Mutations in a nanobody designed against RaiA

The target, the ribosome-associated translation inhibitor RaiA from Christiangramia, is modelled with this sequence: MLAQIQFVKIPTSEALTTYTQNKLKKLTDRFEMINSIDVYFKLENDPGGTGKICEIECSIPGTKVFAATSQHYYEHAVKIALAEIEKQLKKRKAVMMAH

The starting binder is a nanobody of 120 residues: QVQLVETGGGLVQAGGSLRLSCAASGNILRFLRMGWFRQAPGKQRELVAAIYSSGDTKYADSVKGRFTISRDNTKGSVYLQMNSLKPEDTAVYYCAATGLGPDGLAYRYWGRGTQVTVSS

In silico complex, binder last:
């Protein structure tokens, strides 16, 4: 399984990278069908101050699942985006197992 | 890939209303910043309204109070309600979404556009 984390036109953070890698490992331990995960951190000048973005693309056999969220801090964005990815993975796993 | 399809354009008299809809293929649209742009003949394309992934909205000064952008995240649809239309609103209207991945926050997905014509 290949996981990549990119900071898009913003400074890198070792702490955020480590936090995210630990969360990704827990996800991949639970879902064996994951082929790869790409994570992008972005910053948007949102009027509400919630422009810290985490985007996650997760490749599985036959398709990709996506999630993104914009929050006040990146760690919260990671947790929310991964929760949405997990929801989609559970749905896909159930469809695959119905055969 | 995301495909965007605009509907709801047409001919309307000044003072009238139209509602534009933008339907997307795929389920990622609800996570993206969406915008409506317009381009009149001989003019540059301009942002009319945007709805951010946070739900915050932004409008061009020329349409504030008359246009409303909204999103249905369960359908992956974005709407532009256009009220009190003026001949100056005549343009092709485009739905657009920002892309995922390394290219930043540029608008990467574009519809083919729908014509709006406001007669005086």
């Amino acid at each position: 399984m290949l996981a990549q984390i990119q900071f898009v036109k913003i400074p890198t953070s070792e702490a955020l990278t480590t936090y995210t890698q630990n969360k990704l490992k827990k996800l991949t331990d639970r879902f064996e069908m994951i082929n790869s995960i790409d994570v992008y951190f972005k910053l948007e000048n949102d009027p509400g101050g919630t422009g810290k973005i985490c985007e996650i693309e997760c490749s599985i056999p036959g398709t990709k699942v996506f999630a993104a969220t914009s929050q006040h801090y990146y760690e919260h964005a990671v947790k929310i985006a991964l929760a949405e990815i997990e929801k989609q993975l559970k749905k896909r796993k159930a469809v695959m197992m119905a055969h | 890939q995301v495909q965007l399809v605009e509907t709801g354009g047409g001919l309307v008299q000044a003072g009238g209303s139209l509602r534009l809809s933008c339907a997307a293929s795929g389920n990622i649209l609800r996570f993206l910043r969406m915008g409506w742009f317009r381009q009149a003949p001989g003019k540059q394309r301009e942002l009319v309204a945007a709805i951010y992934s946070s739900g915050d909205t932004k409008y061009a000064d020329s349409v504030k109070g008359r246009f409303t952008i909204s999103r249905d995240n369960t359908k992956g649809s974005v709407y532009l309600q256009m009220n009190s239309l003026k001949p100056e609103d005549t343009a092709v209207y485009y739905c657009a979404a920002t892309g995922l991945g390394p290219d930043g926050l540029a608008y990467r997905y574009w519809g083919r556009g729908t014509q709006v014509t406001v007669s005086s």

The site lies mainly on the target's strands, which present the aromatic Y40 and F66 among the charged K42 and E55. It extends to a loop carrying E44 and D46 and to a helix carrying E84 and Q88. The nanobody's CDR1 starts out against F66 and the helix, with one residue reaching E44. CDR2 faces the acidic loop, and CDR3 lies over the strands. Numbering runs sequentially along each chain and follows no antibody scheme.

All structures and outcomes here come from computation, and no affinity has been measured. Each candidate is made from the running best, initially the starting design, and compared with it.

The first candidate carries G99V in CDR3, and its predicted affinity is lower. The binder's G99 only grazes the target's K42 and E55, and with valine there the complex cannot be placed reliably. So little contact explains little. One possibility is that valine, which branches next to the backbone, restricts the shape of the loop.

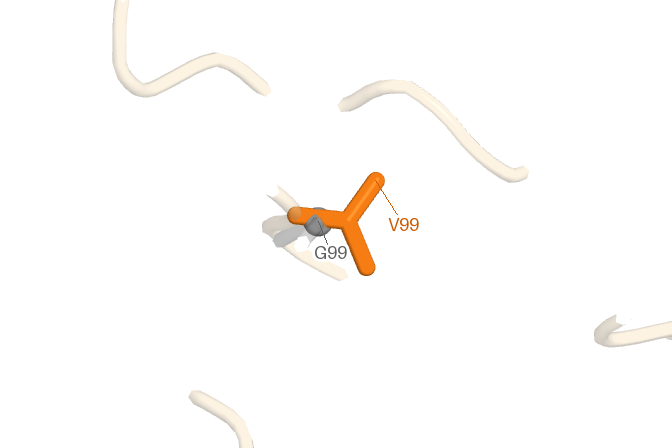
G99V laid onto the earlier pose, with no target residue near enough to draw; close-ups show old side chains in gray, new ones in orange and target residues in blue. In every panel, a dashed line is a polar contact in that particular model; only those that persist from model to model count as bonds in the text.

Combining G101L, G104L and L105G in CDR3 gives a large predicted loss. In the running best, the backbone of G101 hydrogen bonds to the target's K42 and E55, the backbone of G104 bonds to K42, and L105 rests against K42 and E44. No dependable pose emerges for the mutant. Glycine allows close approaches and backbone angles that leucine does not, while L105G removes a packing side chain, so any of the three could contribute.

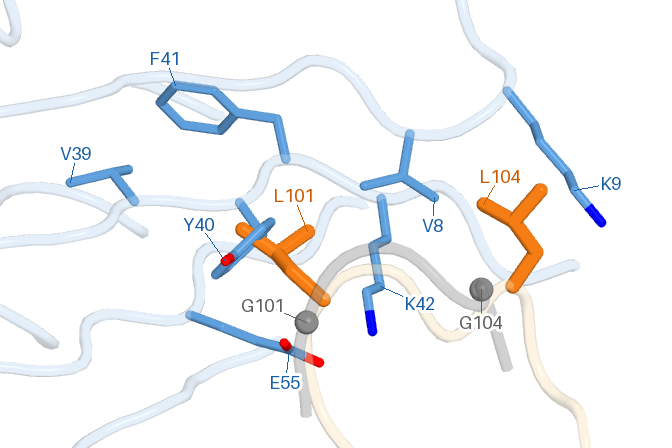
G101L and G104L laid onto the earlier pose, near target residues including Y40, K42 and E55.

With D56T in CDR2 and G101L and G104F in CDR3, the nanobody is expected to be a weaker binder. Its D56 hydrogen bonds to the backbone of the target's G48 but also sits near the like-charged D46, a repulsion that neutral threonine should relieve. The other two mutations put bulk on the glycines that bond to K42. The resulting pose is uncertain, and any benefit of removing the charge cannot be separated from the changes in CDR3.

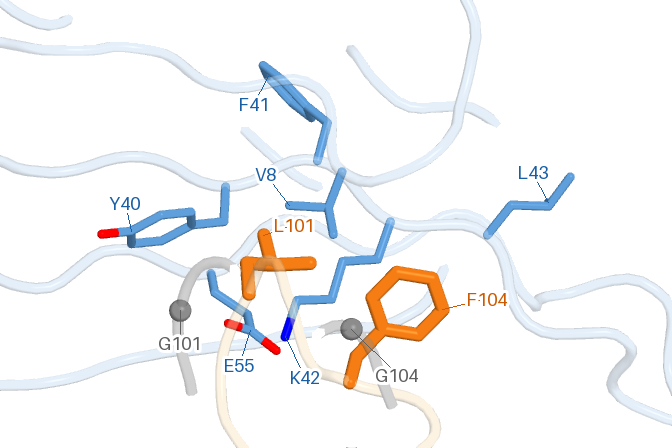
G101L and G104F laid onto the earlier pose, near target residues including Y40, K42, L43 and E55.

For R33Y in CDR1, the predicted effect is negative. The binder's arginine lies along the target's E44 and forms a salt bridge with it. Tyrosine offers a ring and a hydroxyl but no positive charge, and the model no longer settles on a binding arrangement. This suggests that the charge pairing helps hold the nanobody in place.

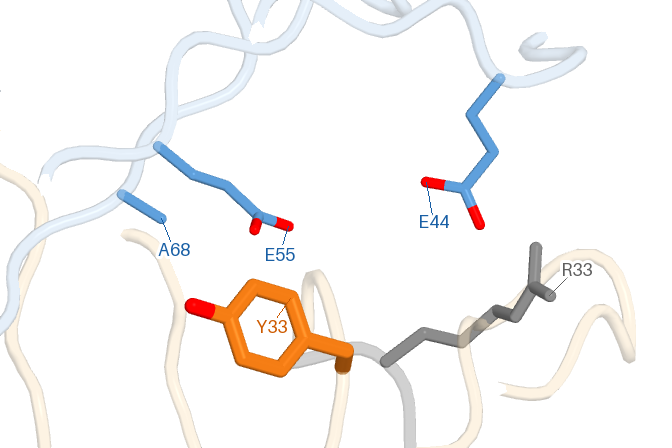
R33Y with the target's E44, E55 and A68.

The next candidate joins R30N in CDR1, S54H in CDR2 and G104W in CDR3, and predicted affinity is lower. The original residues all make polar contacts with the target: R30 a salt bridge to E84, S54 a hydrogen bond to D46, and G104 its backbone bond to K42. The mutations remove a charge and enlarge two small residues. With no trustworthy pose to inspect, the loss belongs to the set as a whole.

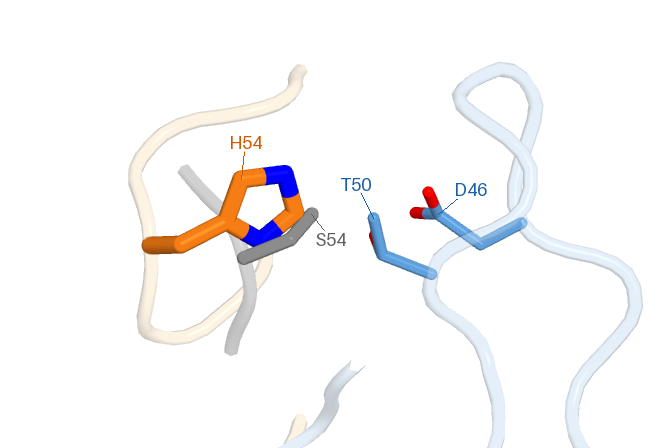
S54H laid onto the earlier pose, beside the target's D46 and T50.

R33E brings a large predicted loss. The arginine that paired with the target's E44 becomes a glutamate, and the placement of the binder is left unresolved. The drop exceeds that for tyrosine, as would be expected if an attraction were both removed and replaced by repulsion between two carboxylates.

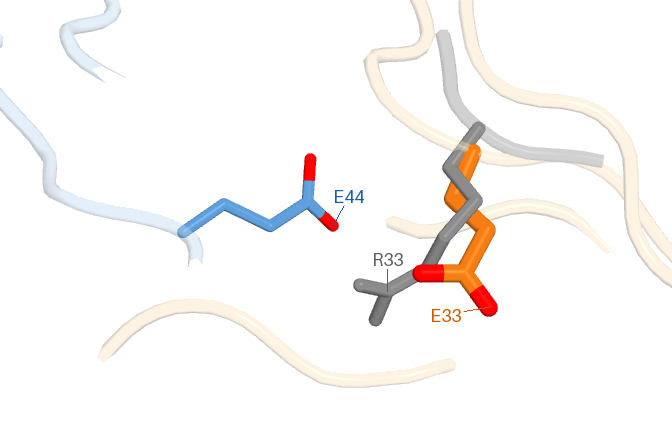
R33E laid onto the earlier pose, beside the target's E44.

R30K in CDR1 leaves predicted affinity essentially unchanged. Arginine forms a salt bridge with the target's E84, whereas the lysine makes no consistent contact despite keeping the charge. That particular bridge therefore seems dispensable, perhaps because water competes well for an exposed ion pair. The starting design remains the running best.

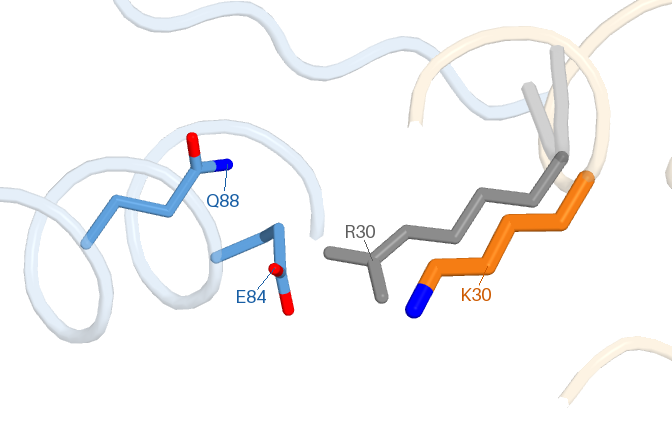
R30K with the target's E84 and Q88.

A candidate with N27F and I28T in CDR1 and Y52Q in CDR2 is expected to be a weaker binder. Beforehand, N27 brushes the target's F66 and Q88, I28 packs against F66, and Y52 leans on E44. Afterwards the pose is too uncertain to read. Two packing residues have become smaller and more polar, which may outweigh anything the new ring offers, but the individual effects are unknown.

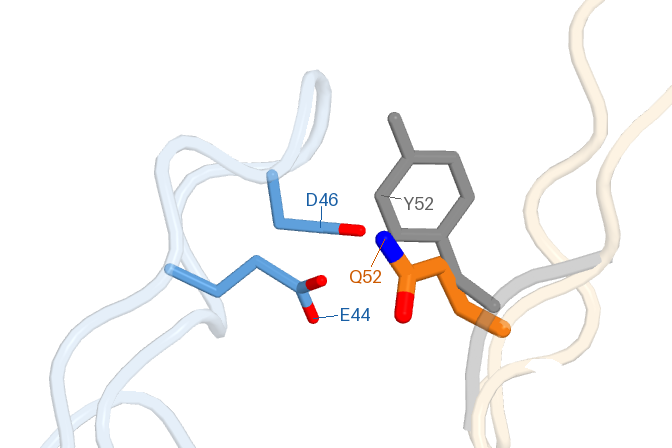
Y52Q laid onto the earlier pose, near the target's E44 and D46.

The predicted effect of S54L in CDR2 is neutral. Serine hydrogen bonds to the target's D46, while leucine, in a shifted pose, packs against T69, I80 and E84. The binder's Y52 gains contact with S70, but its F31 leaves A67, A68 and E84. New packing appears roughly to offset what is given up, and the mutation is not kept.

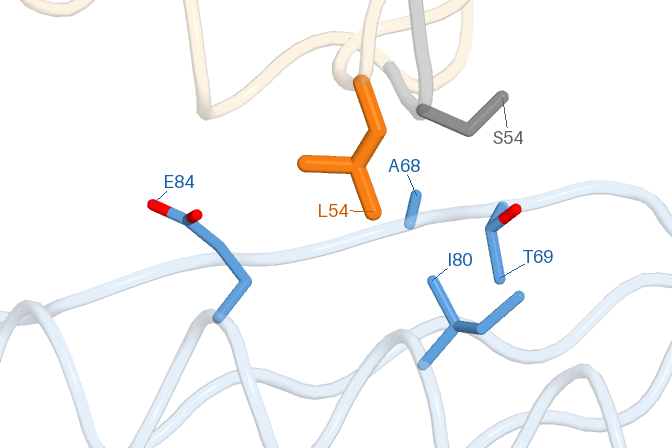
S54L, with the old binder laid onto the new pose, near the target's A68, T69, I80 and E84.

G99Y in CDR3 produces no appreciable predicted gain or loss. Like glycine, tyrosine only skims the target's K42 and E55. The pose moves, so that the binder's Y52 trades E44 for S70, S53 bonds to the backbone of A68, and K58 meets D46, while F31 loses A68 and E84. Since a large ring is tolerated, size alone cannot explain the valine result, and branching near the backbone remains a plausible cause. The running best is unchanged.

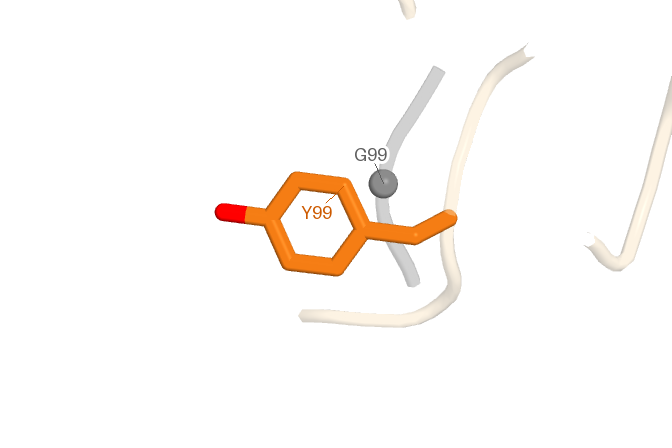
G99Y, with no target residue near enough to draw.

With R33H in CDR1, predicted affinity is lower. Histidine is shorter than arginine and mostly uncharged at neutral pH, so it is a poor substitute in the salt bridge with the target's E44, and no reliable pose is found. Together with tyrosine and glutamate, it points to a need for a long, positive side chain here.

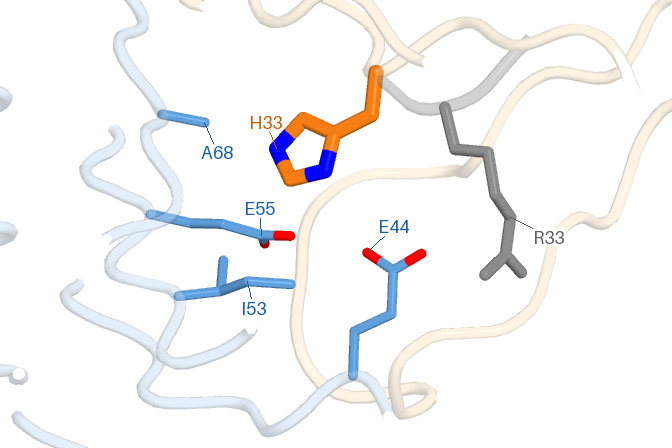
R33H with the target's E44, I53, E55 and A68.

L100F in CDR3 yields a large predicted gain. Leucine packs against the target's E55 and F66; phenylalanine keeps both and also reaches Y40, I56 and E57. Its broad, flat ring probably covers the strand surface between the two target aromatics more fully. The pose adjusts as well: the binder's L29 meets E84, R30 meets F66 and L32 meets I53, while F31 withdraws from A67, A68 and E84. This candidate becomes the running best.

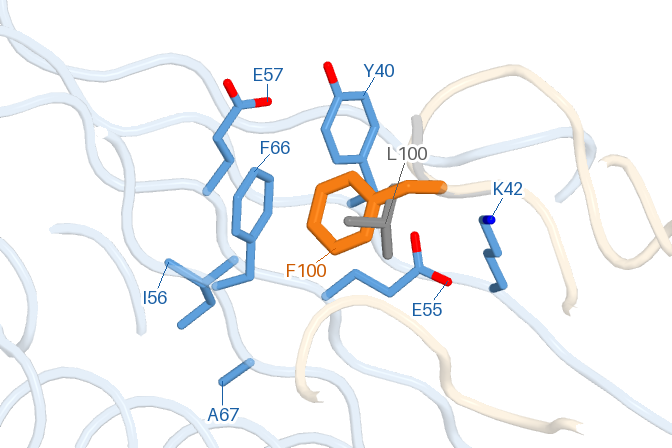
L100F among target residues including Y40, E55, I56, E57 and F66.

F100A, made on that new background, is expected to be a much weaker binder. Where the ring spanned the surface from the target's Y40 to F66, alanine scarcely reaches K42 and E55. CDR1 loosens too, with N27 losing F66 and its hydrogen bond to Q88, and L29 losing E84, although Y52 in CDR2 picks up S70. The results for alanine, leucine and phenylalanine suggest that position 100 is rewarded for filling this patch.

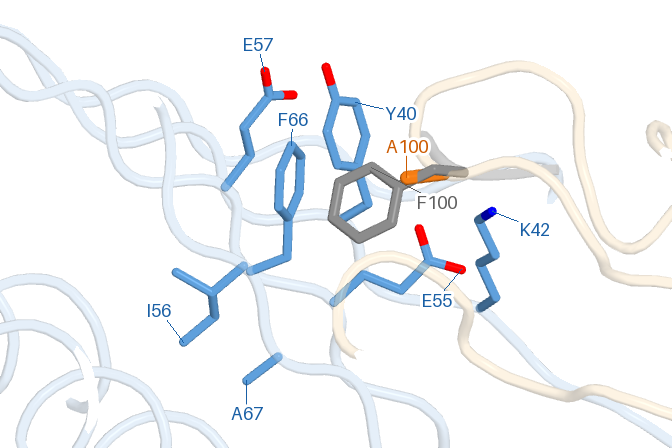
F100A among target residues including Y40, K42, E55 and F66.

For L29F in CDR1 together with G99Q and G104E in CDR3, the predicted effect is strongly negative. L29 packs against the target's E84 and Q88, but F29 finds no stable contact in the shifted pose. Q99 stays as marginal to the interface as glycine. E104 loses the backbone bond to K42 and only brushes V8 and K9. The binder's D103 now bonds to K42 and Y52 touches S70, but N27 and L32 lose their hold on F66, Q88 and I53. Disruption at 104 is a plausible cause, though the mutations are not separated.

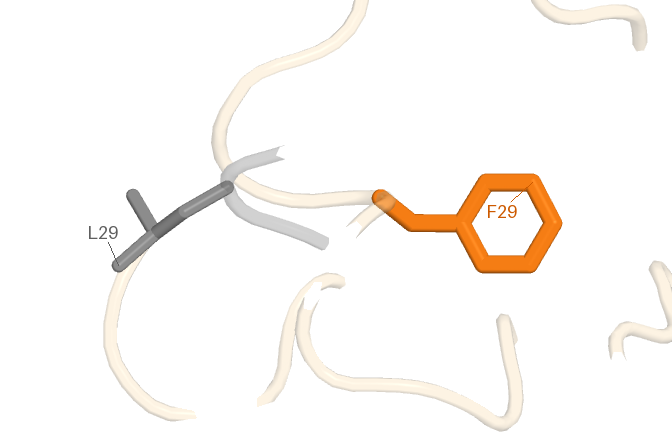
L29F, with the old binder laid onto the new pose and no target residue near enough to draw.

When L29F and G99Q are combined with T98P in CDR3, predicted affinity is higher. Here F29 retains leucine's packing against the target's E84 and Q88 and adds a hydrogen bond between its backbone and that of A68. Neither threonine nor proline at 98 makes steady contact, and Q99 again only grazes K42 and E55. Proline might stiffen the loop in a useful shape, but no single mutation can be credited. The contrast with the preceding candidate could reflect keeping G104, adding P98, or both. All three mutations join F100 in the running best.

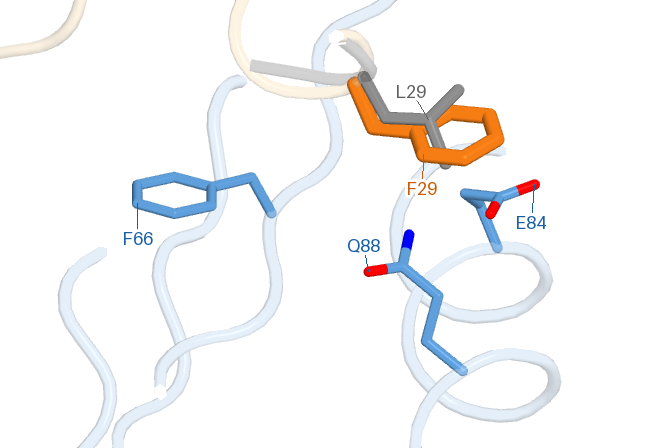
L29F with the target's F66, E84 and Q88.

G101L alone, in CDR3, causes a large predicted loss. The glycine backbone hydrogen bonds to the target's K42 and E55, and with leucine the model finds no convincing pose. A side chain here probably obstructs that close approach or disfavors the required backbone shape. This mutation may also have contributed to the predicted losses of the two earlier combinations containing it.

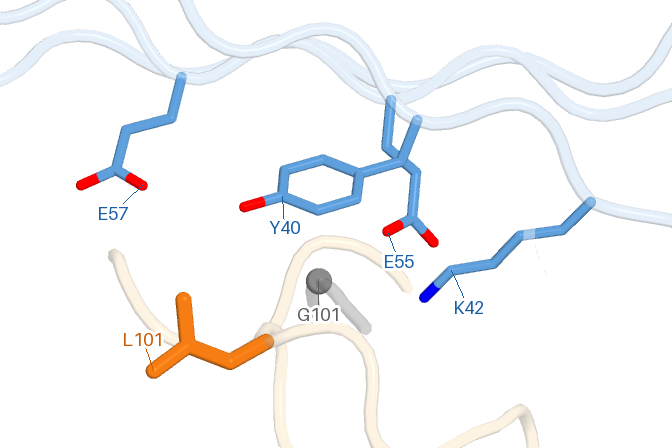
G101L with the target's Y40, K42, E55 and E57.

The best design overall carries L29F, T98P, G99Q and L100F: QVQLVETGGGLVQAGGSLRLSCAASGNIFRFLRMGWFRQAPGKQRELVAAIYSSGDTKYADSVKGRFTISRDNTKGSVYLQMNSLKPEDTAVYYCAAPQFGPDGLAYRYWGRGTQVTVSS

It is expected to be a much stronger binder than the starting design, and its modelled interface is moderately confident.

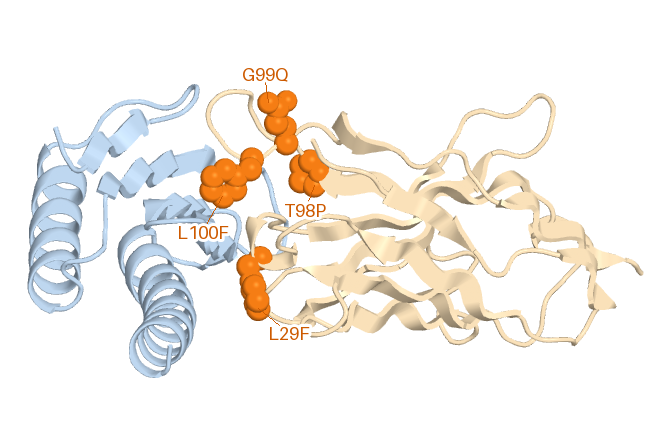
The final complex, with the target in pale blue, the binder in pale orange and the side chains that differ from the start as orange spheres.

Against this target, the predictions favor a large aromatic residue at binder position 100, covering the strands between Y40 and F66, and a compact CDR3 around it. Glycine is preferred at 101, where the backbone bonds to the target's K42 and E55. Keeping G104 also looks prudent, although it is never changed alone. In the final model the binder's P102 and L105 add packing on Y40 and on K42, E44 and I53, respectively. Arginine is favored at 33 to pair with the target's E44. Elsewhere in CDR1, N27 and R30 rest on F66, L32 lies on the strands, and F29 meets the helix, with the support for F29 coming only from a combination. CDR2 bonds to the target's A68 through S53 and pairs with D46 through K58.

Positions 30, 54 and 99 each accept a substitution on the starting background with little predicted change. The predictions disfavor a small side chain at 100, added bulk at 101, valine at 99, and loss of the positive charge at 33, above all its replacement by an acid.